The target is a bacterial SAM-dependent methyltransferase.

Target sequence: MERRGHLLIQTLHPHVACGDAPYVDGWREGSWAGFDTAFSDPAPWYFRTLESWVKLLGDSGFRLDALLEPLHPVTGKPASLLLAAQLT

Starting nanobody, numbered sequentially along the chain: QVQLVETGGGLVQAGGSLRLSCAASGNIFVDYSFGWYRQAPGKQRELVAAINPHGSTGYADSVQGRFTISRDNAKNAVYLQMNSLTPEDTAVYFCNAIDGFFYDTLDEEDYWGQGTQVTVSS

Co-folded model of the target and the binder:
């Protein structure tokens, strides 16, 4: 059996990425807020809830081996999402 | 709480390349945006490249196609690859980080490195 087919995803935790917007999948606008000058708008990005991330892996033929939620060291709240999966 | 240290500056002939690195320490998180600014003597500081937490990048017109910003979250590092350098690129280059958790108060949550000199000779 090939050992290829492992997938590791690291992304912003859906809690952080969602902010105050409704917790539903969908395209979101990017931002350059905080910089001295405005560039053109960044590419839009697609928000997924945690549930949708897990469903996406299953629908794509992966078995989820681990889900980790590393904490923000200052706030103690989830900051990152780690998903480890294997192709079945 | 965040410290940024730039490296990779130096003297290079026109047409050459340099890669700047920005090493971050302290409480750096995946939700930070990073920027590279430059300031030549007697000129205003200008943003030349930026990268957001989702991986989108932006560039000033003067460097578009020649400079590439990238990030490596596992190493807490940000890079600026500078190709096809000209004497007009001579400046002190600064790394800047913006904490997404506190972006409503951005001026007090901005972090800056001390800068690295880039000098391009003809």
């Amino acid at each position: 059996m090939e050992r290829r087919g492992h997938l590791l995803i690291q992304t912003l935790h859906p809690h952080v990425a969602c902010g105050d917007a409704p917790y539903v999948d969908g395209w979101r606008e990017g931002s350059w807020a905080g910089f001295d000058t405005a560039f053109s708008d960044p590419a839009p990005w697609y928000f997924r809830t945690l549930e949708s991330w897990v469903k996406l892996l299953g629908d794509s033929g992966f078995r989820l081996d681990a889900l980790l939620e590393p904490l923000h060291p200052v706030t103690g709240k989830p900051a990152s999402l780690l998903l480890a999966a294997q192709l079945t | 709480q965040v410290q940024l240290v730039e490296t990779g500056g130096g003297l290079v002939q026109a047409g050459g390349s340099l890669r700047l690195s920005c090493a971050a320490s302290g409480n750096i998180f995946v939700d930070y945006s990073f920027g590279w600014y430059r300031q030549a003597p007697g000129k205003q500081r200008e943003l030349v490249a930026a990268i957001n937490p989702h991986g989108s990048t932006g560039y000033a017109d003067s460097v578009q196609g020649r400079f590439t910003i990238s990030r490596d979250n596992a190493k807490n590092a940000v890079y600026l690859q500078m190709n096809s350098l000209t004497p007009e690129d001579t400046a002190v280059y600064f790394c800047n980080a913006i904490d997404g958790f506190f972006y409503d108060t951005l001026d007090e949550e901005d972090y800056w490195g001390q800068g690295t000199q880039v000098t391009v000779s003809s």

All structures and binding changes here are computed rather than measured, and reflect how a prediction rates each variant's interface.

The first mutant is F101Y, in the binder's CDR3. The starting design has no reliable pose, so F101 has no contacts to compare. Computed binding goes up, and F101Y is carried forward. The nanobody now settles with Y101 against target L12 and V16. Since tyrosine only adds a hydroxyl, the site probably suits a ring with a polar tip.

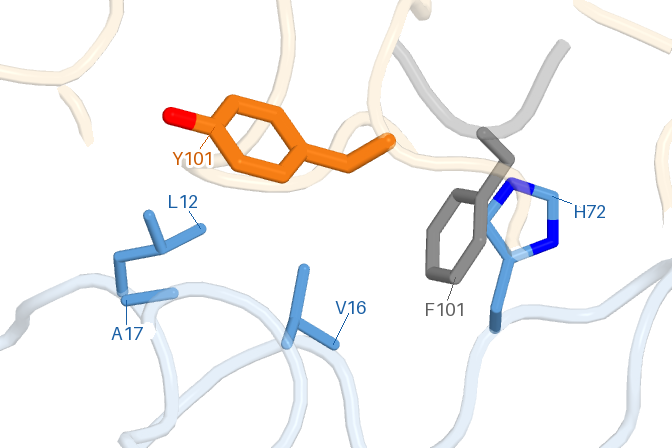
F101Y near target L12, V16, A17 and H72, with the old side chain gray, the new one orange and target residues blue. Here and below, any dashes link polar atoms that lie close in one sampled model; the description keeps to bonds found in a majority of the models.

A50F/S56G changes CDR2, where A50 sits against target W32, F35 and F39, and S56 against target P42. The pair ranks far lower than the best design so far and is dropped. No dependable pose remains. Phenylalanine may crowd the target's aromatic rings, or glycine may loosen the loop, but the effects can't be separated.

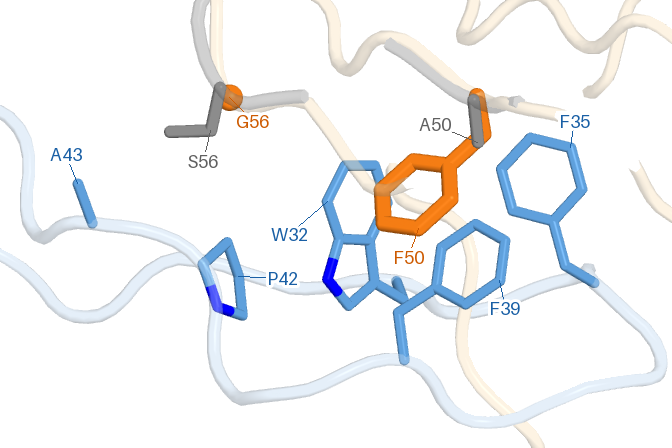
A50F/S56G laid onto the earlier design's pose, with target W32, F35, F39, P42 and A43.

Y103R replaces a CDR3 tyrosine that only grazes target D20. The modelled interaction stays about the same, and Y103 is retained. Arginine just reaches target G34, while binder L106 picks up target H72. Position 103 seems too peripheral for this change in charge to matter much.

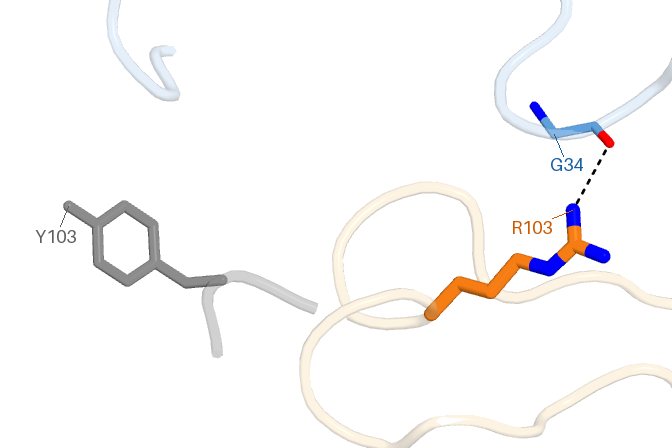
Y103R beside target G34, with the old binder laid onto the new pose.

A50S adds a hydroxyl to the alanine facing target W32, F35 and F39. This is predicted to impair binding severely, so alanine stays. The mutant can't be placed on the target with confidence. A likely reason is that burying a hydroxyl among aromatic rings strips it of water without offering a good hydrogen bond in return.

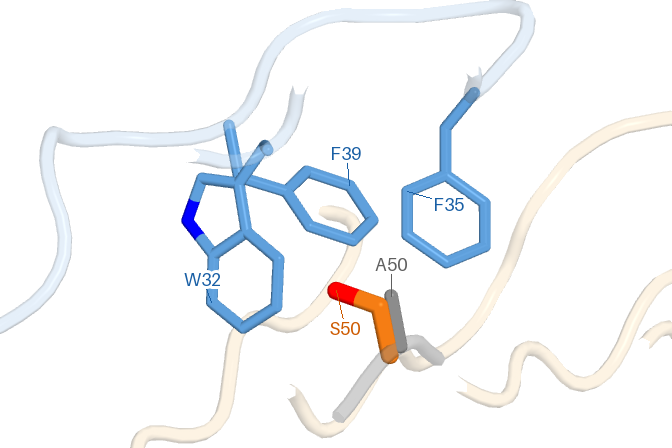
A50S with target W32, F35 and F39.

In CDR2, P53M swaps out a proline that lightly brushes target L12. Computed binding hardly moves, and the substitution isn't kept. Methionine makes fuller contact with L12, and binder D31 now meets target A79. The cost of ordering a flexible side chain may offset the extra packing.

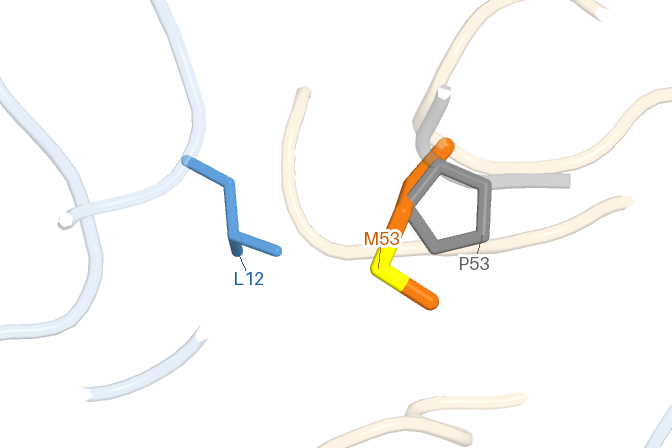
P53M next to target L12.

Y101W enlarges the CDR3 ring lying on target L12 and V16. It ranks lower than the best design so far, which keeps its tyrosine. With tryptophan the pose becomes uncertain again, perhaps because the indole fits poorly or can't stand in for the hydroxyl.

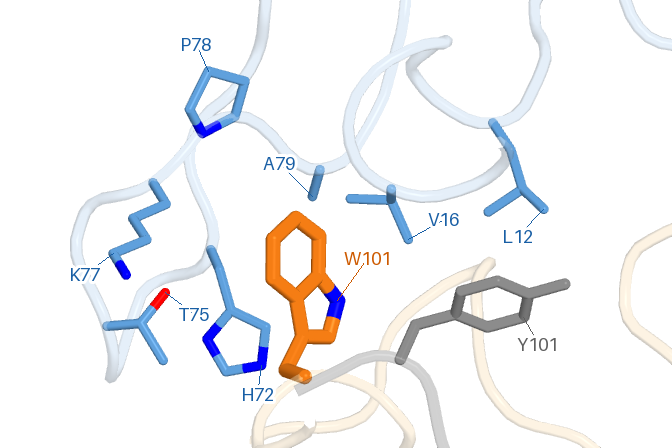
Y101W among target L12, V16, H72, T75, K77, P78 and A79.

I28L/I51M alters I28 in CDR1, which has no consistent target contact, and I51 in CDR2, which skims target W32. The modelled interaction gets much stronger, and both substitutions join F101Y. The pose shifts: L28 rests on target H72, while M51 only grazes target W32 and F35. Binder D31 gains hydrogen bonds to the target's L12 backbone and S80, and binder Y101 also reaches H72. Leucine branches farther from the backbone than isoleucine, which may help CDR1 seat itself, though this mutant alone can't divide the credit.

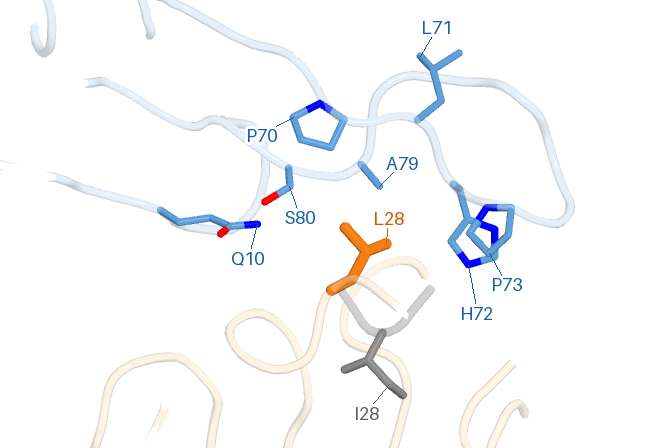
I28L with target Q10, P70, L71, H72, P73, A79 and S80.

D104M removes a CDR3 charge in marginal contact with target A33. Computed binding goes down, so D104 remains. Methionine finds target V16 and A17, but binder Y101 loses its hydrogen bond to target T75 and its packing on target A79, and binder F102 leaves target H72. The new hydrophobic contact apparently draws the loop away from more useful ones.

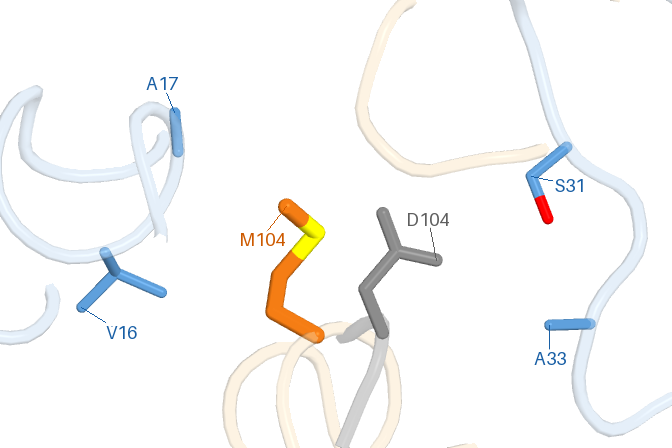
D104M with target V16, A17, S31 and A33.

L28I turns the leucine on target H72 back into isoleucine, leaving M51 in place. The mutant ranks far lower and is discarded. I28 again has no stable partner. Although binder F29 gains target P73, D31 loses its hydrogen bonds to target L12 and S80, and Y101 its bond to target T75. This isolates L28 as important, probably because its shape supports the pose in which those bonds form. Whether M51 adds anything remains open.

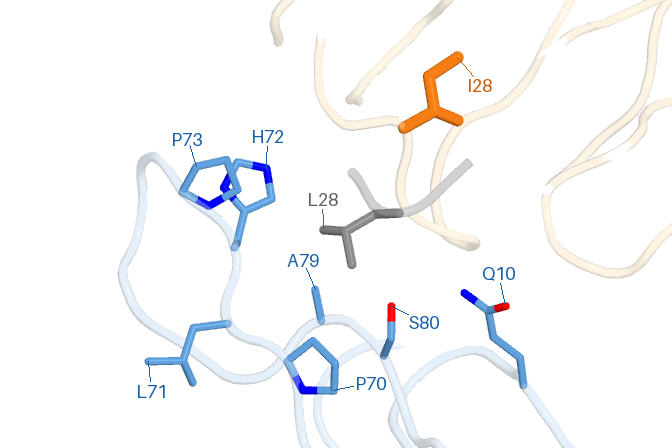
L28I with target Q10, P70, L71, H72, P73, A79 and S80.

S33V puts valine in place of a CDR1 serine that lies against target F35. Predicted binding falls sharply, and serine is kept. There is no trustworthy pose to inspect, but a branched side chain may be too bulky here, even beside a hydrophobic partner.

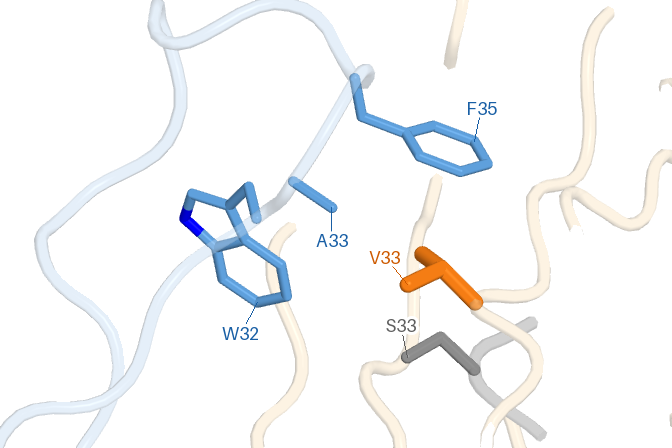
S33V near target W32, A33 and F35.

T57Q lengthens a CDR2 residue at the fringe of target W32. It ranks about level with the best design so far and isn't adopted. Glutamine remains just as peripheral, suggesting a tolerant position. Binder S56 gains a hydrogen bond to the target's A43 backbone, with no evident net benefit.

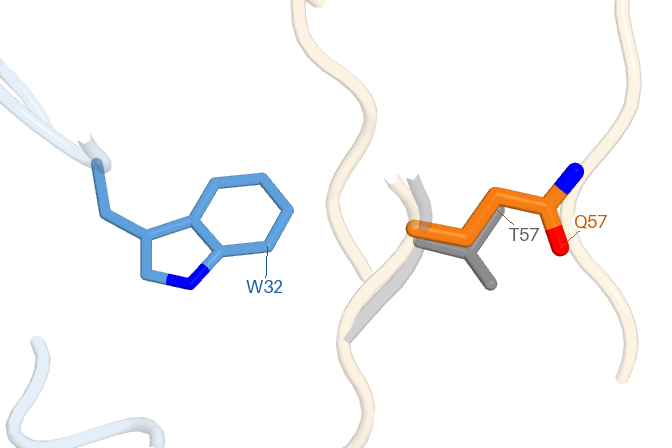
T57Q beside target W32.

D31E extends the CDR1 aspartate that contacts target L12 and hydrogen bonds to both its backbone and target S80. The modelled interaction gets weaker, so D31 stays. Glutamate loses those bonds and merely brushes target L12 and H72. Binder V30 gains target T11, but L28 comes off H72 and Y101 no longer bonds to target T75. With the charge unchanged, the extra length is the likely problem.

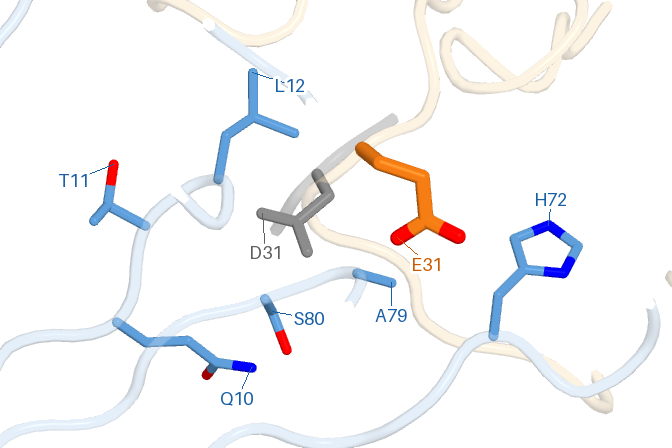
D31E among target Q10, T11, L12, H72, A79 and S80.

I98F introduces a ring where CDR3 meets target G34 and F35. The substitution is predicted to impair binding and is left out. Phenylalanine keeps the same partners, but the pose moves. Binder V30 gains target L12, and N52 and S56 bond to the target backbone at S31 and A43. Meanwhile, binder L28 loses target H72, and D31 loses its packing and backbone bond at L12. The larger side chain seems to lever CDR1 out of position.

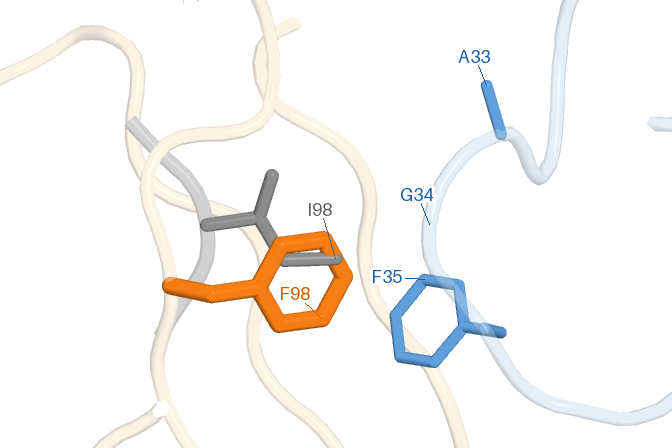
I98F with target A33, G34 and F35.

P53V revisits the CDR2 proline, which in the current pose sits against target L12. Computed binding rises, making this the best design so far. Valine keeps the L12 contact, binder D31 now packs against target S80, and binder N52 and S56 hydrogen bond to the target backbone at S31 and A43. A compact hydrophobic residue without proline's constraint may let CDR2 settle while CDR1 stays seated. Methionine was tried before the pose shifted, so it isn't a direct comparison.

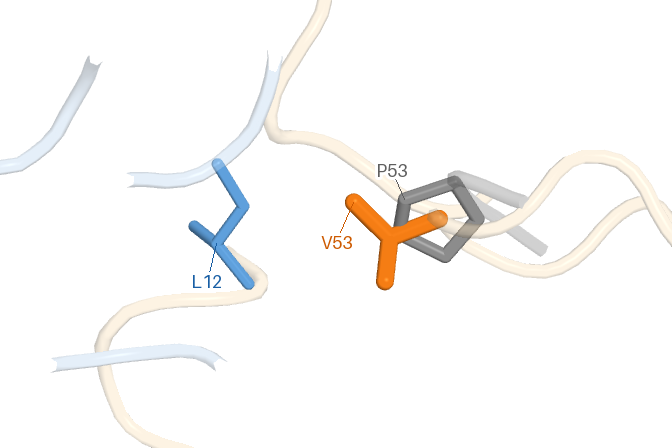
P53V next to target L12.

A50V/Y59F changes A50, now against target W32 and F35, and Y59, which just reaches target F39. The pair ranks lower, and neither is kept. V50 extends its contacts to F39, F59 stays marginal, and binder S56 gains W32, but D31 loses its bond to the target's L12 backbone. Extra bulk at 50 could be nudging the binder, although the missing hydroxyl at 59 may also matter.

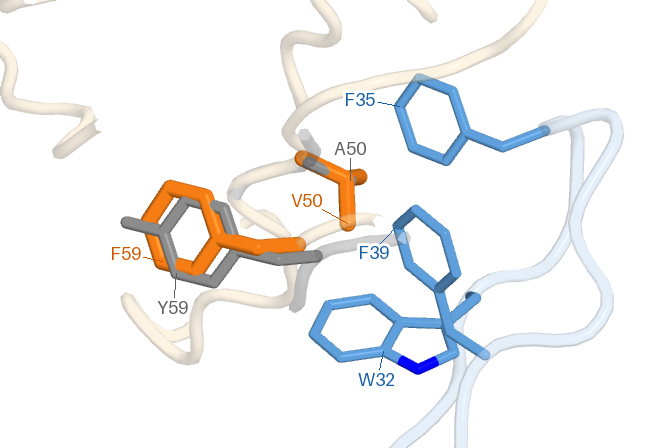
A50V/Y59F with target W32, F35 and F39.

Y59W/Y101V replaces Y59, at the edge of target F39, and Y101, which lies against target V16, H72, T75 and A79 and hydrogen bonds to T75. The modelled interaction weakens, and both tyrosines stay. W59 still only skims F39, while V101 retains just H72 and A79. Binder L28 and D31 gain A79 and binder Y37 gains packing on target D36, but D31's bond to the L12 backbone disappears. Losing the ring and hydroxyl at 101 is the likelier cause, though neither substitution is tested alone.

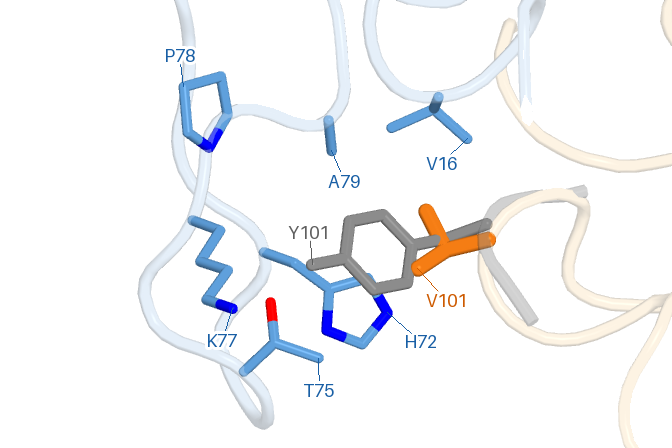
Y101V with target V16, H72, T75, K77, P78 and A79.

The best design overall is I28L/I51M/P53V/F101Y, which ranks far higher than the start and has a confidently predicted interface.

Final sequence: QVQLVETGGGLVQAGGSLRLSCAASGNLFVDYSFGWYRQAPGKQRELVAAMNVHGSTGYADSVQGRFTISRDNAKNAVYLQMNSLTPEDTAVYFCNAIDGYFYDTLDEEDYWGQGTQVTVSS

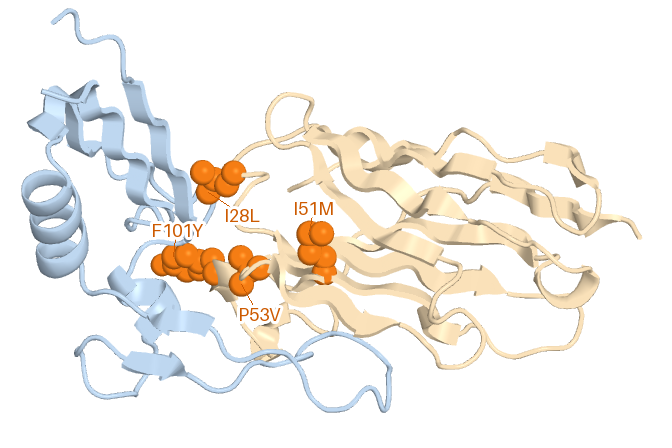
The whole final complex, with the target pale blue, the binder pale orange and the side chains of I28L/I51M/P53V/F101Y as orange spheres.

For this target, the predictions favor a close fit to two surfaces. Around target L12, H72, T75 and S80, they prefer leucine over isoleucine at binder position 28, the short reach of aspartate at 31, compact valine at 53, and tyrosine at 101 for both packing and hydrogen bonding. Binder D99 and F102 also engage H72 in the final model, though neither is varied.

On the aromatic surface formed by target W32, F35 and F39, the predictions favor small, nonpolar alanine at binder position 50, small serine at 33, and isoleucine over phenylalanine at 98. Framework L47 and A60 add packing, while binder Y37, N52 and S56 hydrogen bond to nearby target backbone.

The models argue against a polar group at 50, added bulk at 33, 98 and probably 50, and a larger ring at 101. The substitutions tried at peripheral positions 57 and 103 make little difference. Above all, they disfavor gaining new contacts at the expense of the hydrogen bonds made by binder D31 and Y101.